The target is a small-subunit ribosomal protein from a protostome animal. Its binding site combines a strand and the loop that follows it with the face of a nearby helix.

Target sequence: MVRMNVLADALNAINNAEKRGKRQVLIRPASKVIVRFLTVMMKHGYIGEFEIVDDHRAGKIVVNLTGRLNKASVISPRLNIRLNDLEKYTNTLLPSRQFGYLILTTSAGIMDHEEARRKHLGGKILGFFF

The binder is a nanobody, numbered sequentially along its chain, with this starting sequence: EVQLVESGGRLVRTGGSLRLSCAASGFTSSINIMGWFRQAPGKEREVVAAILLPLGLTWHADFVKGRFTISRDNAKNTVYLQMNSLKPEDTAVYYCAASSDFDLNSGEQYWGQGTQVTVSS

Predicted starting complex, target first:
């Protein structure tokens, strides 16, 4: 069975480019979910800036890499996560309390677990990076 | 190497209940997520339910919510699918799947042989 998951493909491309020491990676397509995931990663300094390129199709993203990203992963299917369970999941999925982020999809949008906690939102876990 | 063996599929009537089991063996310590897929004749295989093994966090597809429940027995490396309020549309071969990453949907996973569930009207 072959199933296309554009977010998973995008994160795999980034992981591979980081392992190879590349300074940039090209992502196809430019979906809203991918862009928001990358925005959180950039906000925390795990990747550099990225540029969305209109190719008159589904778009492309050029991502600048910093060498600071160890791993970015999708969790699929998206699992429900309650706010009071959040620390348990960070302890299990991330290497330490000070490194890495869970990414959630919530009623207020896609955000990291620290923002979700501040806004008192649960949701579905989309993935993580560190 | 991981091997998955499903059991429990049979013929049941509409409204009936059934429990599927999936026993995992081999190098199971690397598995992070397990789940159930189904494939009806002429249709693509679709994910039904999943469980994240480190924490027991579960997911169920909307078309089975309230009717199916995934669970596991930590001591036995076994995952279950409790199927209630069965409908003829649930007729399919049900497959157990496992992955060493956290992504059951992206192609690279271990599969069982499948177990047939048939729901008669």
């Amino acid at each position: 069975m072959v199933r296309m998951n554009v977010l998973a493909d995008a994160l795999n491309a980034i992981n591979n480019a980081e392992k190879r020491g590349k300074r940039q990676v090209l992502i196809r397509p430019a979906s809203k979910v991918i862009v928001r995931f990358l925005t959180v990663m950039m906000k925390h300094g795990y990747i550099g800036e990225f540029e969305i390129v209109d190719d008159h199709r589904a778009g492309k993203i050029v991502v600048n890499l910093t060498g600071r990203l160890n791993k970015a992963s999708v969790i699929s299917p998206r699992l429900n996560i309650r706010l009071n369970d959040l620390e348990k999941y960070t302890n299990t999925l991330l290497p330490s309390r000070q490194f890495g982020y869970l990414i959630l999809t919530t009623s207020a949008g896609i955000m990291d677990h620290e923002e979700a906690r501040r806004k008192h939102l649960g949701g579905k876990i989309l993935g993580f990076f560190f | 190497e991981v091997q998955l063996v499903e059991s429990g599929g049979r013929l049941v009537r509409t409204g009936g209940s059934l429990r599927l089991s999936c026993a995992a063996s081999g190098f199971t310590s690397s598995i992070n997520i397990m789940g159930w897929f189904r494939q009806a004749p002429g249709k693509e295989r679709e994910v039904v339910a999943a469980i994240l093994l480190p924490l027991g966090l579960t997911w169920h597809a909307d078309f089975v919510k309230g009717r199916f429940t995934i669970s596991r027995d930590n001591a036995k490396n076994t995952v279950y699918l409790q199927m209630n309020s069965l409908k003829p549309e649930d007729t399919a071969v049900y497959y157990c799947a496992a992955s060493s990453d956290f992504d059951l949907n992206s192609g690279e996973q271990y599969w069982g042989q499948g177990t047939q569930v048939t729901v008669s009207s």

All structures here are computed, and each outcome comes from scoring the modelled interface, not from an experiment.

At the start, the binder's CDR2 covers the loop and helix: A50, L52, L57 and W59 gather around target P77, L79 and Y89, while L55 lies against target K88, Y89 and T92. In CDR3, F102 meets a hydrophobic patch of target I75, L93 and F128. Binder F102 and L104 form backbone-to-backbone hydrogen bonds with target S76, which binder D103 and N105 also contact.

## Round 1: A50M/L57H

A50M/L57H is a poorer predicted binder than the starting design, which remains the current lead. Binder A50 originally touches target P77, and L57 rests against target L79 and Y89. The variant cannot be placed reliably, so crowding by methionine or a polarity mismatch from histidine is only a possible cause.

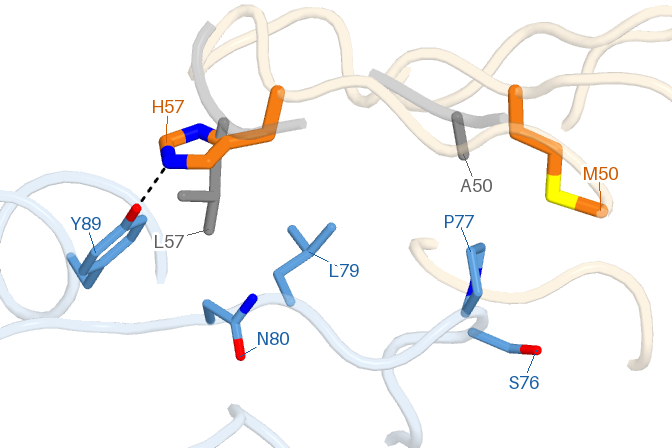
A50M/L57H near target P77, L79 and Y89, with old side chains gray, new ones orange and target residues blue. Here and below, any dashes link polar atoms that lie close in one sampled model; a bond that most other predictions lack is treated as absent in the text.

## Round 2: L57I/N105D

L57I/N105D leaves predicted binding about the same and is not kept. Isoleucine preserves the hydrophobic contact with target L79 and Y89. Aspartate, shaped much like asparagine, still hydrogen-bonds to target S76 and also packs against it.

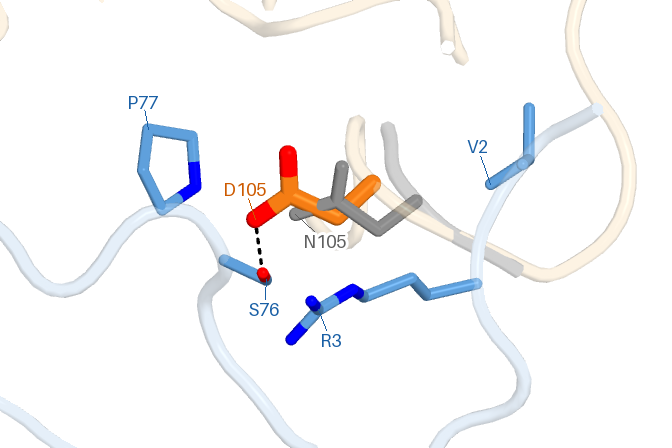
N105D beside target R3, S76 and P77.

## Round 3: W59L/N105W

With W59L/N105W, predicted binding is much weaker, and the current lead stands. Binder W59 normally spans target P77 and L79, while N105 hydrogen-bonds to target S76. No dependable arrangement emerges for the variant. Leucine may cover too little of the loop, or the new tryptophan may be too bulky.

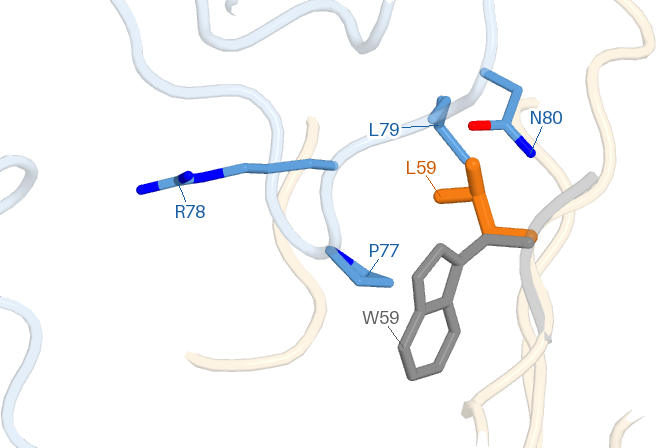
W59L laid onto the earlier design's pose, near target P77 and L79.

## Round 4: S100D

S100D is essentially neutral by the score and is set aside. Neither serine nor aspartate at this CDR3 position makes a lasting contact with the target, which probably explains why the added charge matters so little.

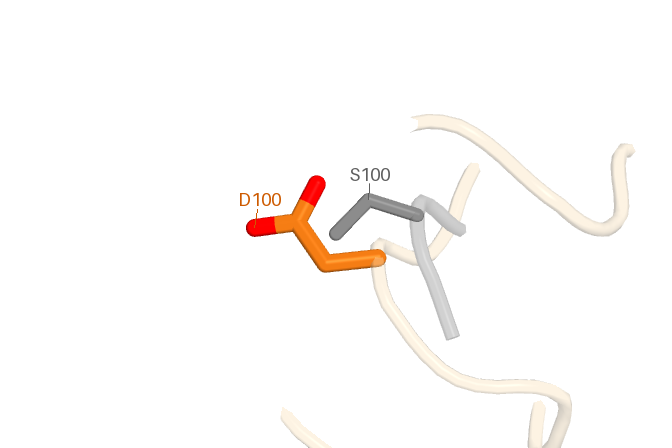
S100D, with no target residue close enough to be drawn.

## Round 5: L55Y/L57V

The predicted effect of L55Y/L57V is negative, so both leucines stay. Together they cover target L79 and helix residues K88, Y89 and T92. Tyrosine adds bulk and valine shortens the reach. Either could spoil the fit, but the variant's placement is too uncertain to tell.

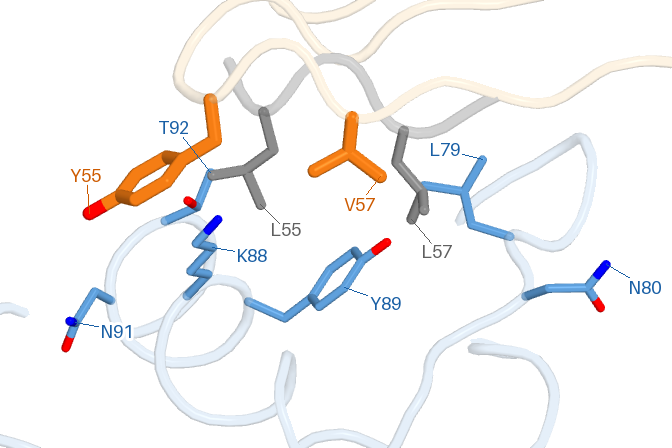
L55Y/L57V near target L79, K88, Y89 and T92.

## Round 6: L57I/L104Y

L57I/L104Y is predicted to bind far more weakly and is dropped. In the current lead, L57 touches target L79 and Y89, and the L104 backbone bonds to target S76. The variant's contacts are unresolved. Since L57I is tolerated in round 2, suspicion falls on the tyrosine, whose ring may disturb the backbone pairing.

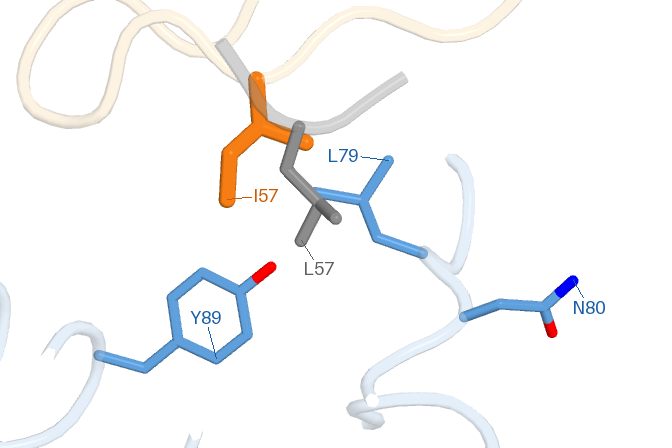
L57I beside target L79, N80 and Y89.

## Round 7: T58P/F102H

T58P/F102H is superior by the score and becomes the current lead. Histidine keeps phenylalanine's contacts with target I75, L93 and F128, and the backbone bond to target S76. Binder T58 only grazes target L79, and proline makes no persistent contact.

Elsewhere in CDR2, binder L52 gains target Y89 and T92 as binder L55 loses its packing on them, and binder L57 leaves target L79. Proline's restricted backbone may reshape this region, but neither mutation can be credited alone.

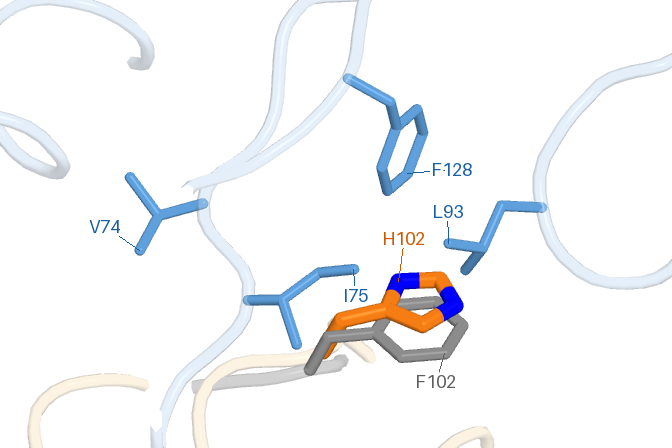
F102H among target I75, L93 and F128.

## Round 8: A50R/L104Y

A50R/L104Y is far inferior by the score and is discarded. Binder A50 and L104 both touch target P77 in the current lead, with L104 also bonded to the target S76 backbone. The variant has no trustworthy binding mode. Tyrosine is again suspect, and arginine may force a long, charged side chain into a tight nonpolar space.

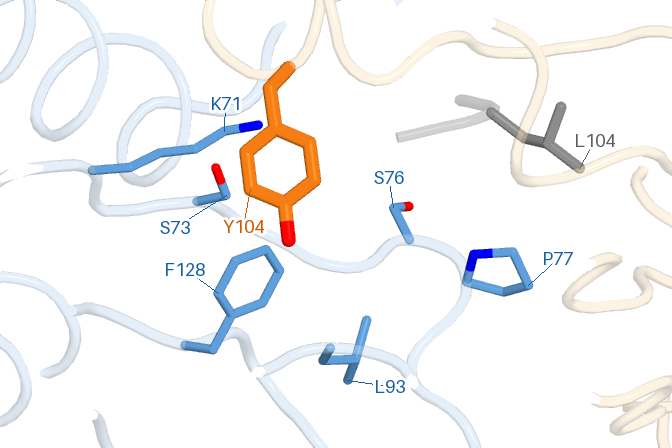
L104Y laid onto the earlier design's pose, near target S73, S76 and P77.

## Round 9: L52I/L55F

L52I/L55F gives a much poorer predicted binder, leaving the current lead in place. Binder L52 reaches target L79, Y89, T92 and L93, whereas isoleucine retains only L79. Binder F55 sits more firmly on target K88 and T92, and binder D103 gains a hydrogen bond to target S76, apparently without compensating. Isoleucine branches nearer the backbone, which may cost it the helix contacts, though the new ring could also displace it.

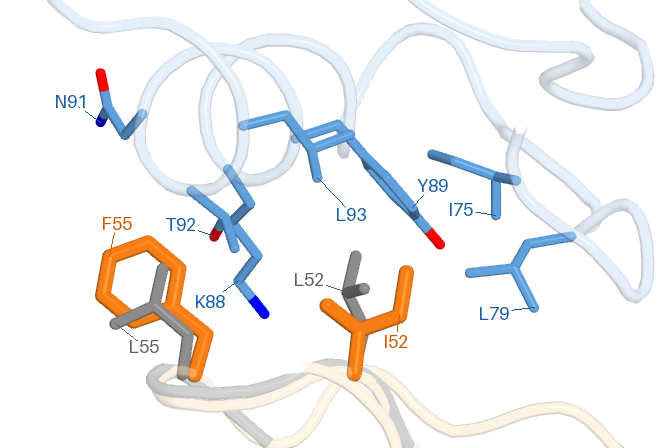
L52I/L55F near target L79, K88, Y89, T92 and L93.

## Round 10: I33P/A50L

I33P/A50L has a strongly negative predicted effect and is not adopted. I33, in CDR1, brushes target S76 and P77, and binder A50 sits against that same proline. With no reliable model of the new contacts, backbone strain from P33 and crowding from L50 are both plausible.

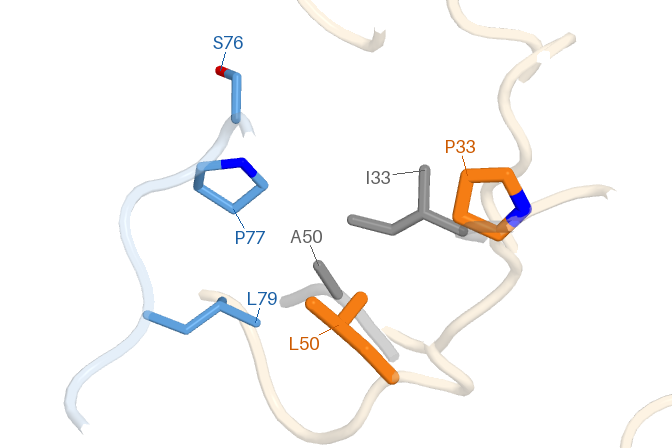
I33P/A50L near target S76, P77 and L79.

## Round 11: N105I

N105I is predicted to bind more tightly and joins the current lead. The hydrogen bond to target S76 gives way to packing against target S76 and P77. This isolated change suggests that covering the nonpolar proline ring is worth more than a polar bond that must compete with water.

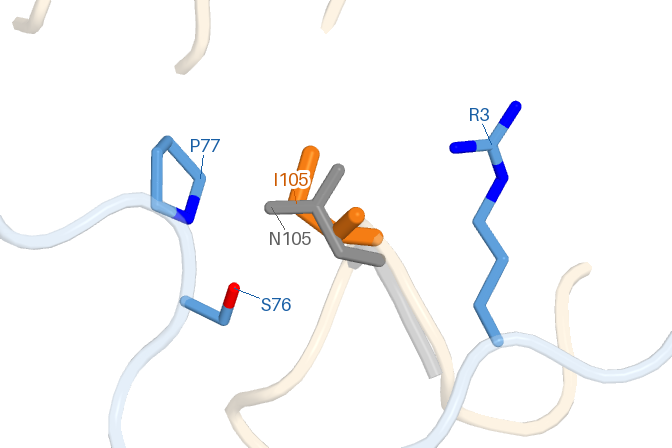
N105I beside target R3, S76 and P77.

## Round 12: I33M/H102Y

Predicted binding is stronger with I33M/H102Y, and both mutations carry forward. Tyrosine retains the patch of target I75, L93 and F128 and the backbone bond to target S76. Binder residue 33 shifts its faint contact from target S76 and P77 to I75 and S76, while binder L52 loses target Y89. The larger ring may fill the patch better than histidine, but methionine could also contribute.

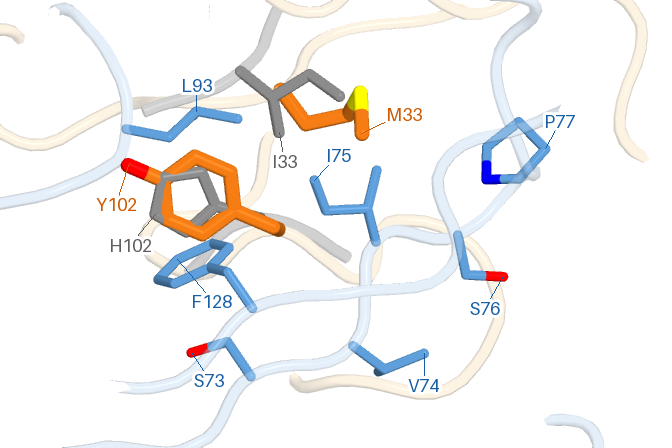
I33M/H102Y near target I75, S76, L93 and F128.

## Round 13: P54A/I105L

P54A/I105L is a better predicted binder and takes over as the current lead. Alanine, like proline, only skims target T92, and leucine covers target S76 and P77 as isoleucine does. Binder W59 loses target L79. These contacts do not explain the gain.

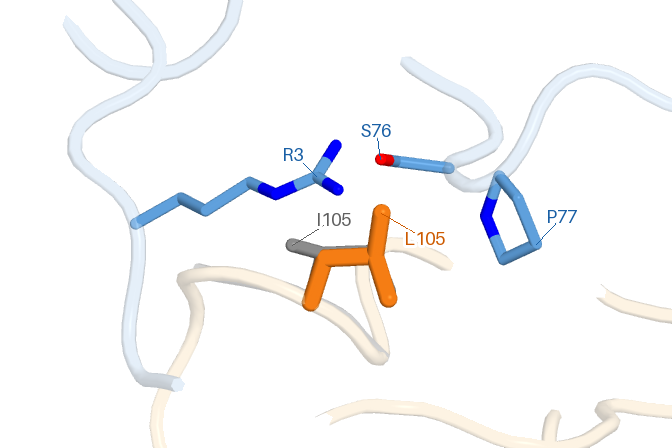
I105L beside target R3, S76 and P77.

## Round 14: Y102P/D103Y

Y102P/D103Y makes predicted binding far weaker and is rejected. Binder Y102 normally occupies the hydrophobic patch, with D103 against target V74 and S76. The variant cannot be positioned with confidence. Proline lacks both an aromatic ring and a backbone NH, so it could undo packing and hydrogen bonding together, although the bulk of Y103 may also matter.

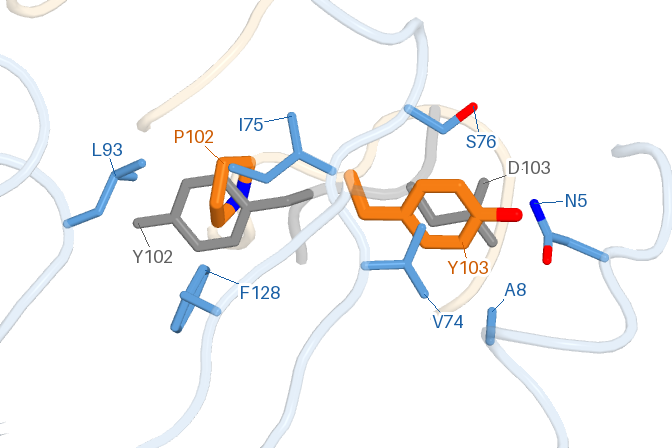
Y102P/D103Y near target V74, I75, S76, L93 and F128.

## Round 15: Y102F

Y102F scores about level with the current lead, so tyrosine stays. Phenylalanine keeps the same contacts with target I75, L93 and F128 and the backbone bond to target S76. The hydroxyl therefore seems to add little.

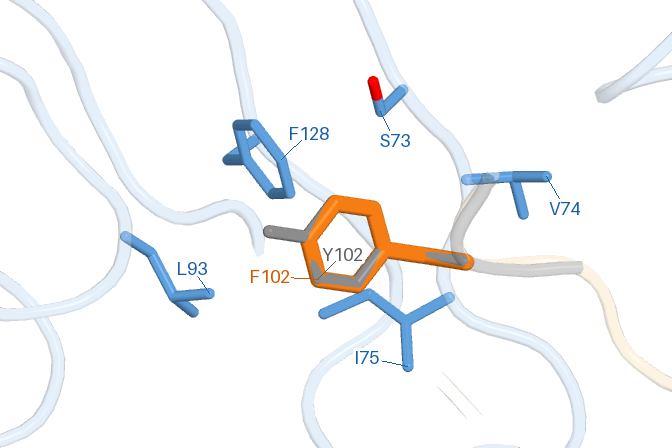
Y102F among target I75, L93 and F128.

## The resulting design

The best design is the one from round 13. It carries I33M/P54A/T58P/F102Y/N105L relative to the start, is far superior to it by the score, and has a confidently modelled interface.

Final sequence: EVQLVESGGRLVRTGGSLRLSCAASGFTSSINMMGWFRQAPGKEREVVAAILLALGLPWHADFVKGRFTISRDNAKNTVYLQMNSLKPEDTAVYYCAASSDYDLLSGEQYWGQGTQVTVSS

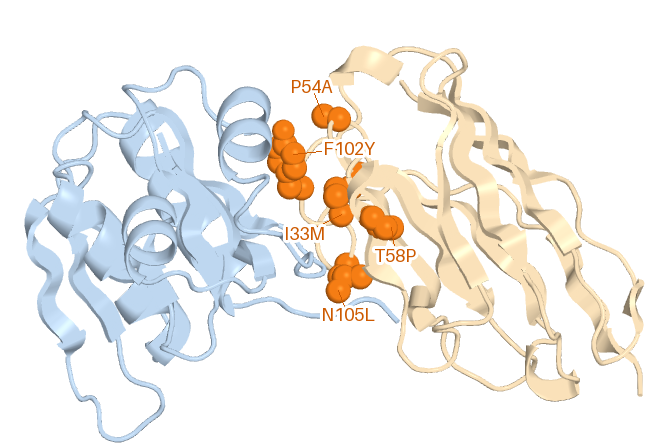
The final complex, with the target pale blue, the binder pale orange and side chains that differ from the start as orange spheres.

## What this target wants

The predictions favor a CDR3 whose backbone pairs with target S76 through binder positions 102 and 104. Position 102 suits an aromatic ring against target I75, L93 and F128, with tyrosine and phenylalanine about equal. Position 105 favors leucine or isoleucine over target S76 and P77.

In CDR2, the favored arrangement has a small A50 and a broad W59 against target P77, with leucines at binder positions 52, 55 and 57 covering target L79 and the helix.

The predictions argue against larger residues at binder position 50, tyrosine at 104, aromatic rings at 55, proline at 33 or 102, and the W59L/N105W pair. These warnings all come from paired mutations, so the cost of each substitution alone remains uncertain.